Substitutions in a nanobody against a Rhodococcus DUF4873 protein

Our target is a DUF4873 domain-containing protein from Rhodococcus: MSDFSADTGEDHGEPDGYSGRALVTVGAHPTLALDVQLVGHFEPISGRYLWQGRVRKLAESMPDGVRVGPGAELEIETPEGSGIATVSSIDLWGSHMIEGRSGRPFAAMEDTEGLL

Our starting binder is this nanobody, numbered sequentially along its chain: QGQLVESGGGLVQPGGSLRLSCADAGDAFSIALMAWYRQAPGKERELVARINANGEIRYADFVKGRFTISRDNAKSTLYLQMNSLKPEDTAMYYCARHEITPGKSEYWGQGTRVTVSA

Modelled complex:
Amino acid sequence: MSDFSADTGEDHGEPDGYSGRALVTVGAHPTLALDVQLVGHFEPISGRYLWQGRVRKLAESMPDGVRVGPGAELEIETPEGSGIATVSSIDLWGSHMIEGRSGRPFAAMEDTEGLL
Amino acid sequence: QGQLVESGGGLVQPGGSLRLSCADAGDAFSIALMAWYRQAPGKERELVARINANGEIRYADFVKGRFTISRDNAKSTLYLQMNSLKPEDTAMYYCARHEITPGKSEYWGQGTRVTVSA
Repeated sequence: MSDFSADTGEDHGEPDGYSGRALVTVGAHPTLALDVQLVGHFEPISGRYLWQGRVRKLAESMPDGVRVGPGAELEIETPEGSGIATVSSIDLWGSHMIEGRSGRPFAAMEDTEGLL
Repeated sequence: QGQLVESGGGLVQPGGSLRLSCADAGDAFSIALMAWYRQAPGKERELVARINANGEIRYADFVKGRFTISRDNAKSTLYLQMNSLKPEDTAMYYCARHEITPGKSEYWGQGTRVTVSA
């Protein structure tokens, strides 16, 4: 974490995300517990919240002969929420890159207000 | 392990109803994603329905409104009400608990058999 900036009076609002274990479901296949890295941000021009990320080891966790490629829909559940995403690509290391199609499956800045 | 125990299966005619129950003796029921799966002979196990700790539900497309999943956290029991049963619903039905925490992330029951035939 870069902690060079002083308090500007602005709250956290940018690096929303989740990194850790999540439950991932592809269609009617059994739900899997896999490592994910998810990030999101509000896009001012479109007025939409965009989120995307990576799912690790999905291919090797599926039954033999089952392939999960671009266009496949994933249901993702984290301790902080749930969401739906579509596979956009598979990277050189075999991780599935995903783009969010629903609300985010992780907490935003306001969920840390328990600091009070 | 024997923490999940399904019951309520049996032989029923097409169009009939059954209610499956799954008693979970584990201590993670209330915070886990609970699911029903089924496996017909010669086929892969497939998701029927799931319900997370917040009560959000998903059904497989083949359910088409015929089944209802529910959970009772006070009794640590998962249910599947199956109506309008068809011969293609014949399968072994399994209860599963899915957890995010480190270590073992899925727990399965032994299953209960559902047979739909004239």

Every structure here is computed, and every effect comes from comparing predicted interfaces rather than from measurement.

We begin with three binder substitutions: Asn54Tyr, Ile100Phe and Ser105Ala. Asn54, in CDR2, has no steady contact. In CDR3, Ile100 rests against target Arg21, Leu23, Thr78 and Pro79, and Ser105 grazes target Arg21 and Ala33. Predicted affinity falls sharply. The variant cannot be placed confidently, so no contacts explain the loss. The starting design remains our baseline, the best so far.

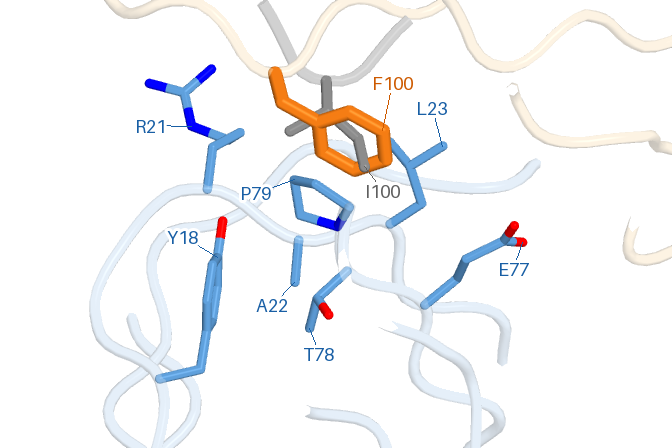
Ile100Phe, with the old side chain gray, the new one orange, and target residues including Arg21, Leu23 and Pro79 blue. These views use one predicted model apiece and draw its polar contacts as dashes; the discussion ignores those that don't recur across predictions.

The next step pairs Ile100Phe with Glu106Ser, whose CDR3 glutamate brushes target Thr31. According to the prediction, the binder now holds the target better, and we carry both forward. Phe100 keeps the isoleucine's partners and adds target Ala22 and Glu77, while Ser106 still brushes Thr31. The broader ring plausibly covers these strands more fully, though either substitution could contribute.

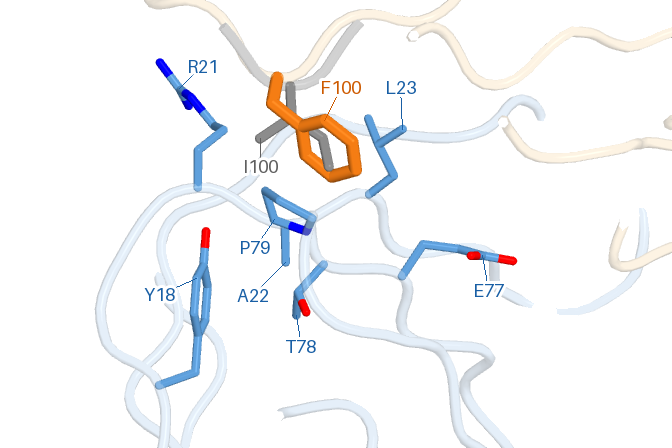
Ile100Phe beside target Arg21 to Leu23 and Glu77 to Pro79.

Now we apply Asn54Tyr and Ser105Ala, where Asn54 has no lasting partner and Ser105 skims target Ala33. The variant is a worse predicted binder than the baseline. Tyr54 hydrogen-bonds to the backbone of target Pro79, but binder Leu33 loses target Glu77 and binder Phe100 loses target Arg21, perhaps the price of fitting the ring. This sequence differs from our first variant only by Ser106, so that serine seems to help it find a pose.

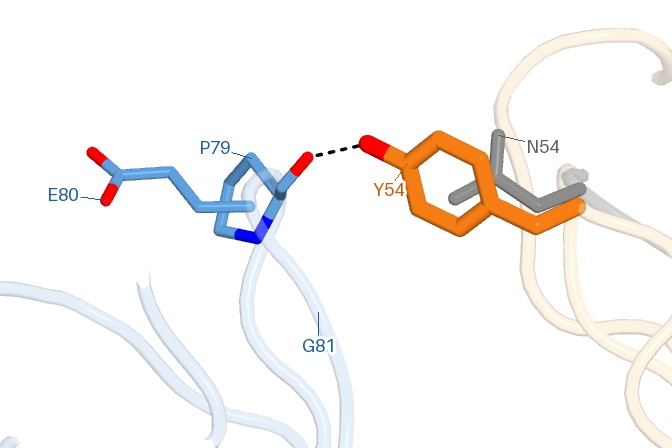
Asn54Tyr beside target Pro79, Glu80 and Gly81.

Consider Asn52His, Glu99Phe and Phe100His. In CDR2, Asn52 hydrogen-bonds to target Glu77. In CDR3, Glu99 grazes target Leu23 and Ala33, and Phe100 covers the patch around target Leu23 and Pro79. Modelled affinity drops steeply, with no reliable pose. Disturbing a hydrogen bond while putting a more polar ring on that patch may be too much.

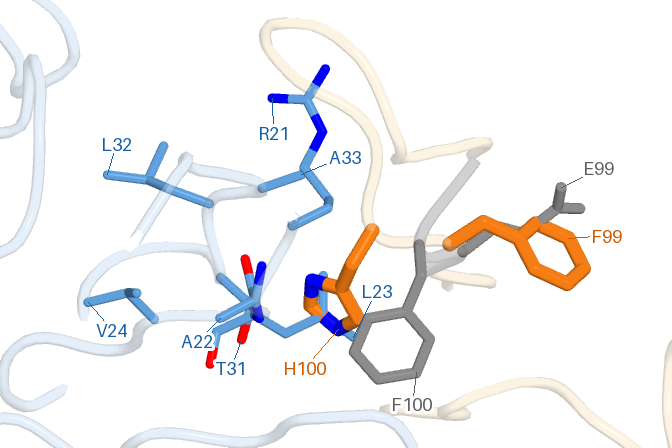
Phe100His and Glu99Phe, laid onto the baseline pose near target Arg21, Leu23 and Ala33.

Next come Ala28Ile, in the binder's CDR1, and Asn54Tyr. Neither old residue has a steady contact. The prediction is that the pair weakens the binder's hold. Ile28 finds no partner, and Tyr54 again bonds to the backbone of target Pro79. The contacts do not explain the decline.

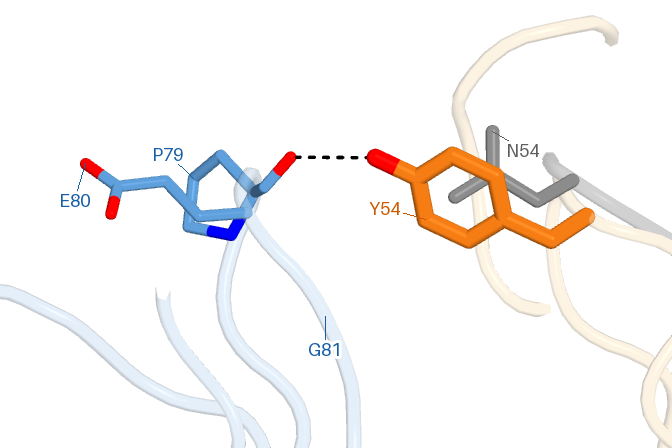
Asn54Tyr at the target loop from Pro79 to Gly81.

We turn to Ala28Ser and Ala32Ser in CDR1, together with Asn54Arg, all at positions without a regular partner. This variant is a better predicted binder and becomes the baseline. Arg54 forms a salt bridge with target Glu77 and lies against Gly81. Pairing opposite charges is the likeliest explanation, although the serines, which make no steady contact, could help indirectly.

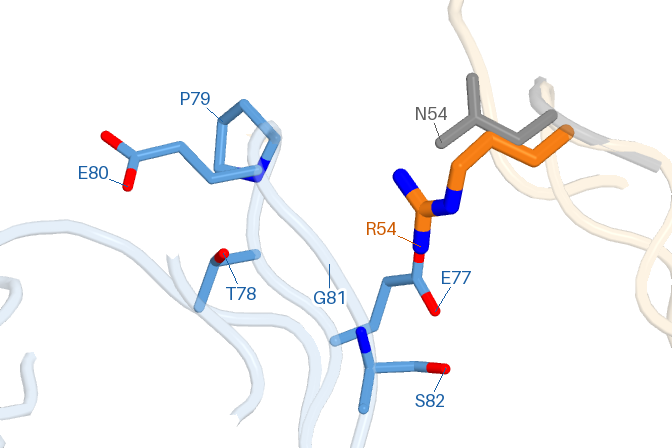
Asn54Arg beside target Glu77 to Ser82.

Now take Leu33Asp, Arg58Ser and Phe100Met. Leu33, in CDR1, leans on target Leu23 and Glu77; Arg58, in CDR2, forms a salt bridge with target Glu75; and Phe100 covers its patch. Expected affinity goes far down, and no dependable pose emerges. Bringing an acid toward Glu77 while removing a positive partner of Glu75 probably suits this acidic strand poorly.

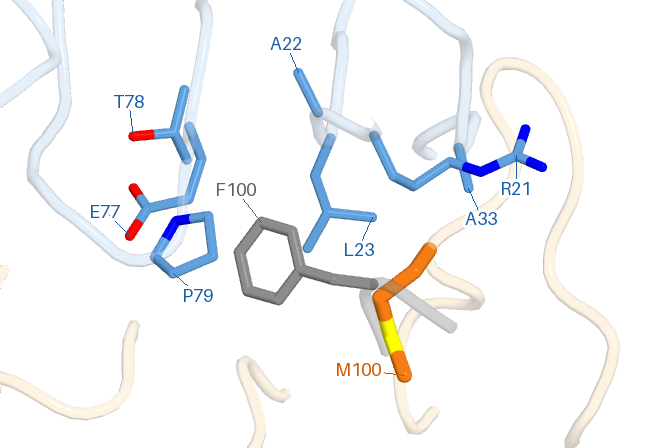
Phe100Met, laid onto the baseline pose near target Arg21, Leu23 and Pro79.

Arg54Lys, Arg58His and Phe100Leu replace the arginines paired with target Glu77 and Glu75, along with the ring on target Leu23. According to the prediction, the binder holds less well. Lys54 only skims target Glu80 and Gly81, His58 hydrogen-bonds to Glu75, and Leu100 misses Glu77. Losing two salt bridges likely outweighs a new contact between binder Arg50 and target Thr25.

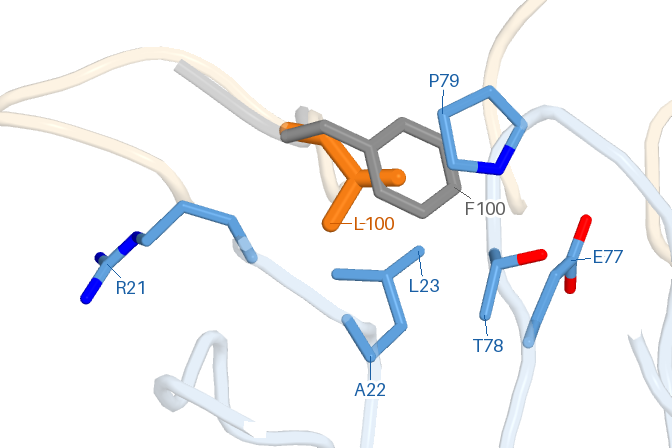
Phe100Leu among target Arg21, Leu23, Glu77 and Pro79.

This step combines His98Leu and Phe100Thr in CDR3. His98 sits against target Leu23 and Thr31, sharing Leu23 with Phe100. The variant is predicted to bind far worse than the baseline, and its placement is uncertain. Small, polar threonine may cover the patch poorly, but we cannot separate the two effects.

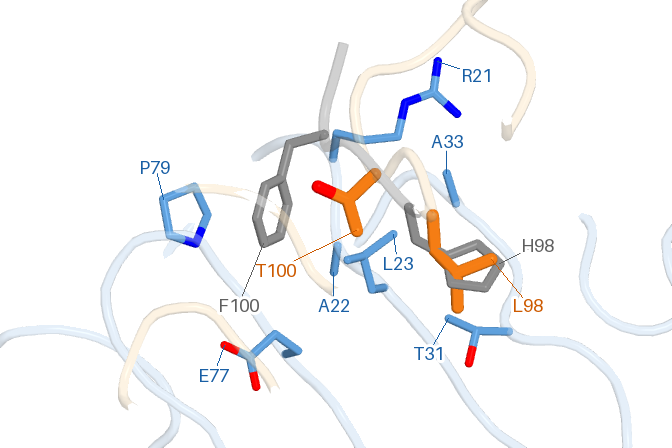
Phe100Thr and His98Leu, laid onto the baseline pose near target Leu23, Thr31 and Pro79.

What about Ala53Ile with Phe100Ile? Ala53, in CDR2, has no steady partner, while Phe100 spans target Arg21 to Leu23 and Glu77 to Pro79. Predicted affinity is about level, and the baseline stays. Ile100 gives up target Ala22 and Glu77, and binder Tyr37 loses a hydrogen bond to target Thr31. Meanwhile Ile53 grazes Glu77, and binder Arg54 bonds to the backbone of target Gly81. These changes may cancel, and the ring at 100 appears replaceable here.

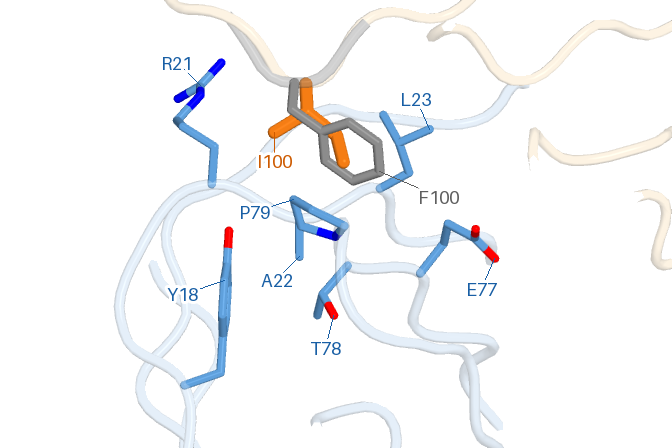
Phe100Ile among target Arg21, Ala22, Leu23 and Pro79.

Next are Arg58His and Ser106Leu. Arg58 pairs with target Glu75, and Ser106 lightly touches target Thr31. The prediction gives the binder a much weaker hold. His58 scarcely reaches Glu75, and Leu106 has no steady contact. In the binder's framework, Leu47 loses its packing and backbone hydrogen bond with target Ala28, and Trp108 leaves target Pro30. That whole side of the interface seems to loosen.

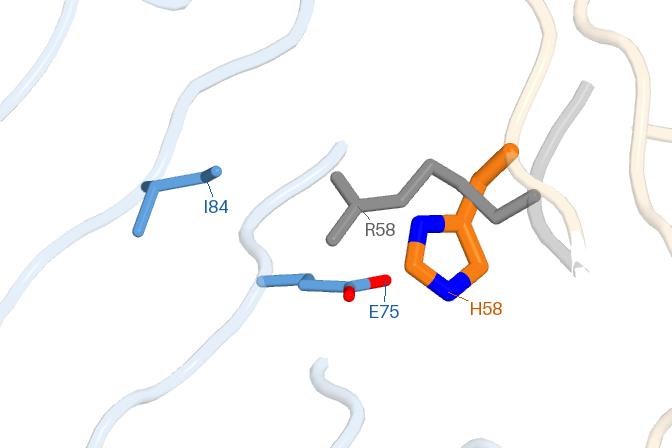
Arg58His beside target Glu75 and Ile84.

We move to Asn52Gly, Glu56Ile and Pro102Asn. Asn52 bonds to target Glu77; Glu56, in CDR2, bonds to target Ser82 while sitting near Glu77's like charge; and Pro102, in CDR3, grazes target Arg21. The variant is a far poorer predicted binder than the baseline. Asn102 gains a hydrogen bond to Arg21, but Gly52 and Ile56 hardly reach the old partners, and binder Arg54 loses target Glu77 and Gly81. CDR2's polar network apparently matters more than relieving that repulsion.

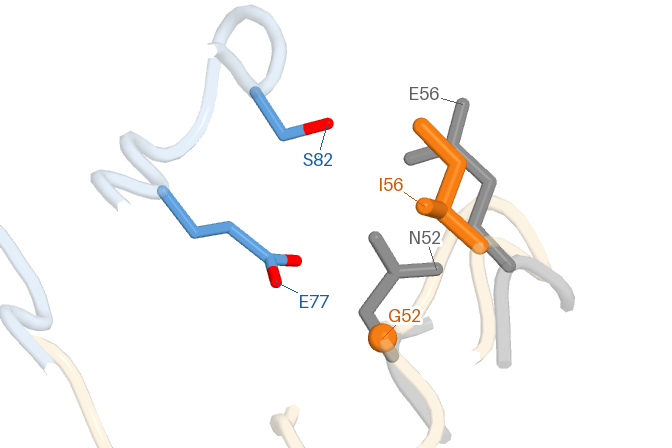
Glu56Ile and Asn52Gly beside target Glu77 and Ser82.

Leu33Tyr and Asn52Ile change two residues that touch target Glu77, with Leu33 also meeting target Leu23. Computed affinity falls a long way, without a trustworthy pose. Tyrosine may crowd the site, and isoleucine's side chain cannot supply asparagine's hydrogen bond.

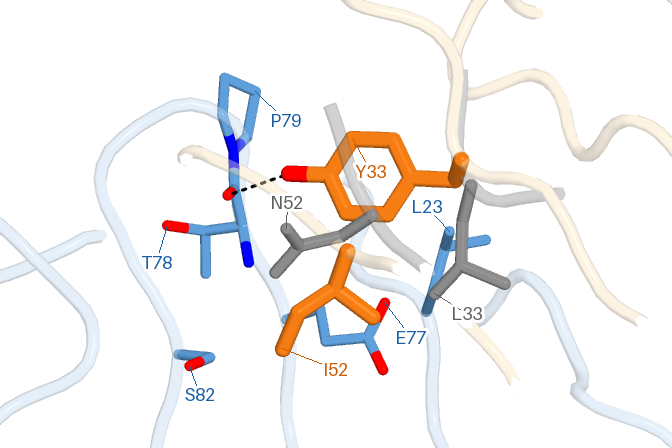
Leu33Tyr and Asn52Ile near target Leu23, Glu77 and Pro79.

Now we pair His98Leu with Glu99Phe. His98 rests on target Leu23 and Thr31, and Glu99 skims Leu23 and Ala33. According to the prediction, the hold is about the same, so we keep the baseline. The pose shifts, however. Phe99 spreads over target Arg21 to Leu23, Ala33 and Pro79, Leu98 makes only glancing contact, and binder Tyr37 loses target Pro30 and the Thr31 backbone. New aromatic packing seems to be traded for framework contacts.

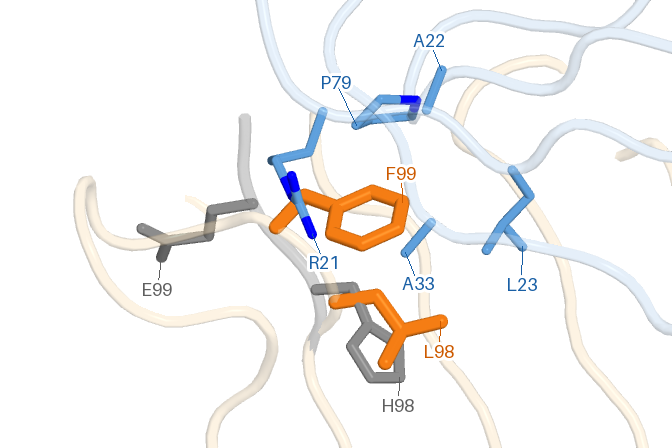
Glu99Phe and His98Leu near target Leu23, Ala33 and Pro79, with the old binder laid onto the new pose.

Then come Arg54Leu and His98Leu, replacing the arginine on target Glu77 and Gly81 and the histidine on target Leu23 and Thr31. The variant is expected to bind much worse than the baseline, and no convincing pose appears. Leucine cannot form the salt bridge, and this time there is no Phe99 that might compensate for losing His98.

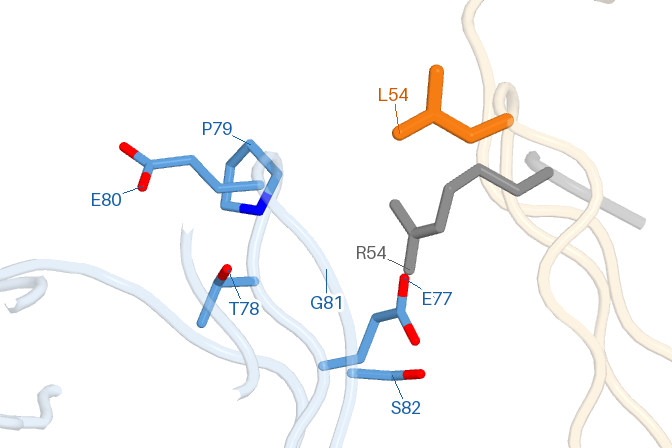
Arg54Leu beside target Glu77 to Ser82.

Consider Ala53Pro with Arg54Tyr. Ala53 has no steady contact, and Arg54 engages target Glu77 and Gly81. Predicted affinity goes up, and we keep both. Tyr54 hydrogen-bonds to the target backbone from Thr78 through Gly81 and lies against Gly81 and Ser82. Binder Arg50 picks up a salt bridge with target Glu77, although Tyr37 loses a bond to target Thr31 and Phe100 loses target Arg21. Tyr54 appeared earlier in losing variants, so context seems to matter. Pro53 has no steady contact but may shape CDR2 to seat the ring, and the CDR1 serines were also absent before.

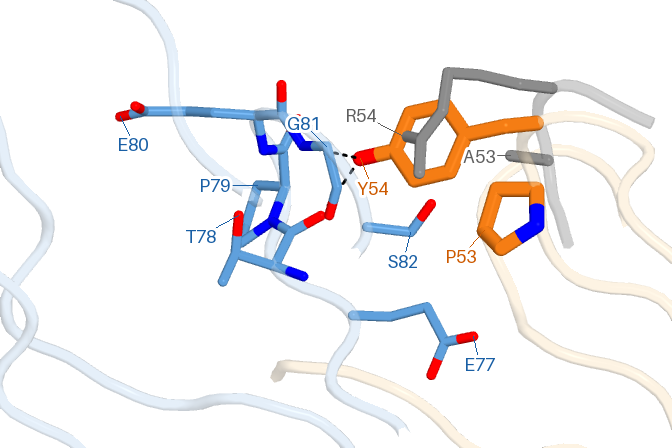
Arg54Tyr and Ala53Pro beside target Glu77 to Ser82.

That gives our best design, carrying Ala28Ser, Ala32Ser, Ala53Pro, Asn54Tyr, Ile100Phe and Glu106Ser. Its interface is confidently modelled, and it is predicted to bind far better than the start: QGQLVESGGGLVQPGGSLRLSCADAGDSFSISLMAWYRQAPGKERELVARINPYGEIRYADFVKGRFTISRDNAKSTLYLQMNSLKPEDTAMYYCARHEFTPGKSSYWGQGTRVTVSA

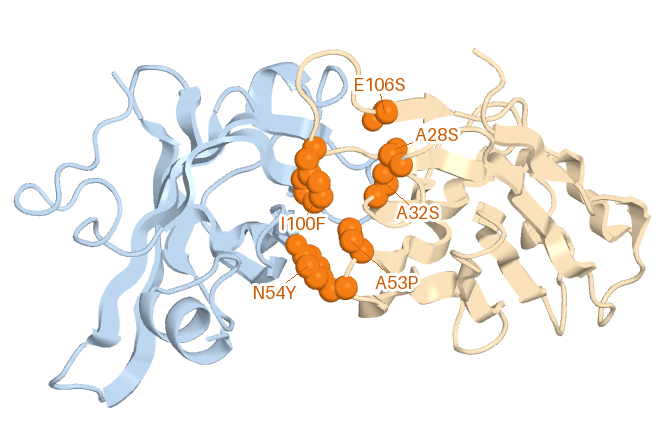
The final complex, with the target pale blue, the binder pale orange, and side chains that differ from the start as orange spheres.

So what does this target want? Along its acidic strand, the predictions favor binder Arg50 and Arg58 for salt bridges, with Asn52 and Glu56 hydrogen-bonding to target Glu77 and Ser82. At binder position 54, they favor arginine reaching Glu77 or, better, tyrosine accompanied by Pro53 and bonding to the target's loop backbone.

Around target Leu23 and Pro79, they favor binder Leu33, His98 and a substantial hydrophobic residue at 100, with phenylalanine in the best design and isoleucine also workable. Framework Tyr37, Leu47 and Trp108 hold the target loop from Ala28 to Thr31. Since the substitutions came in groups, the cautions are inferences: the predictions argue against trading away Arg58, stripping CDR2 of its hydrogen bonds, adding charge or bulk at binder position 33, and making position 100 polar.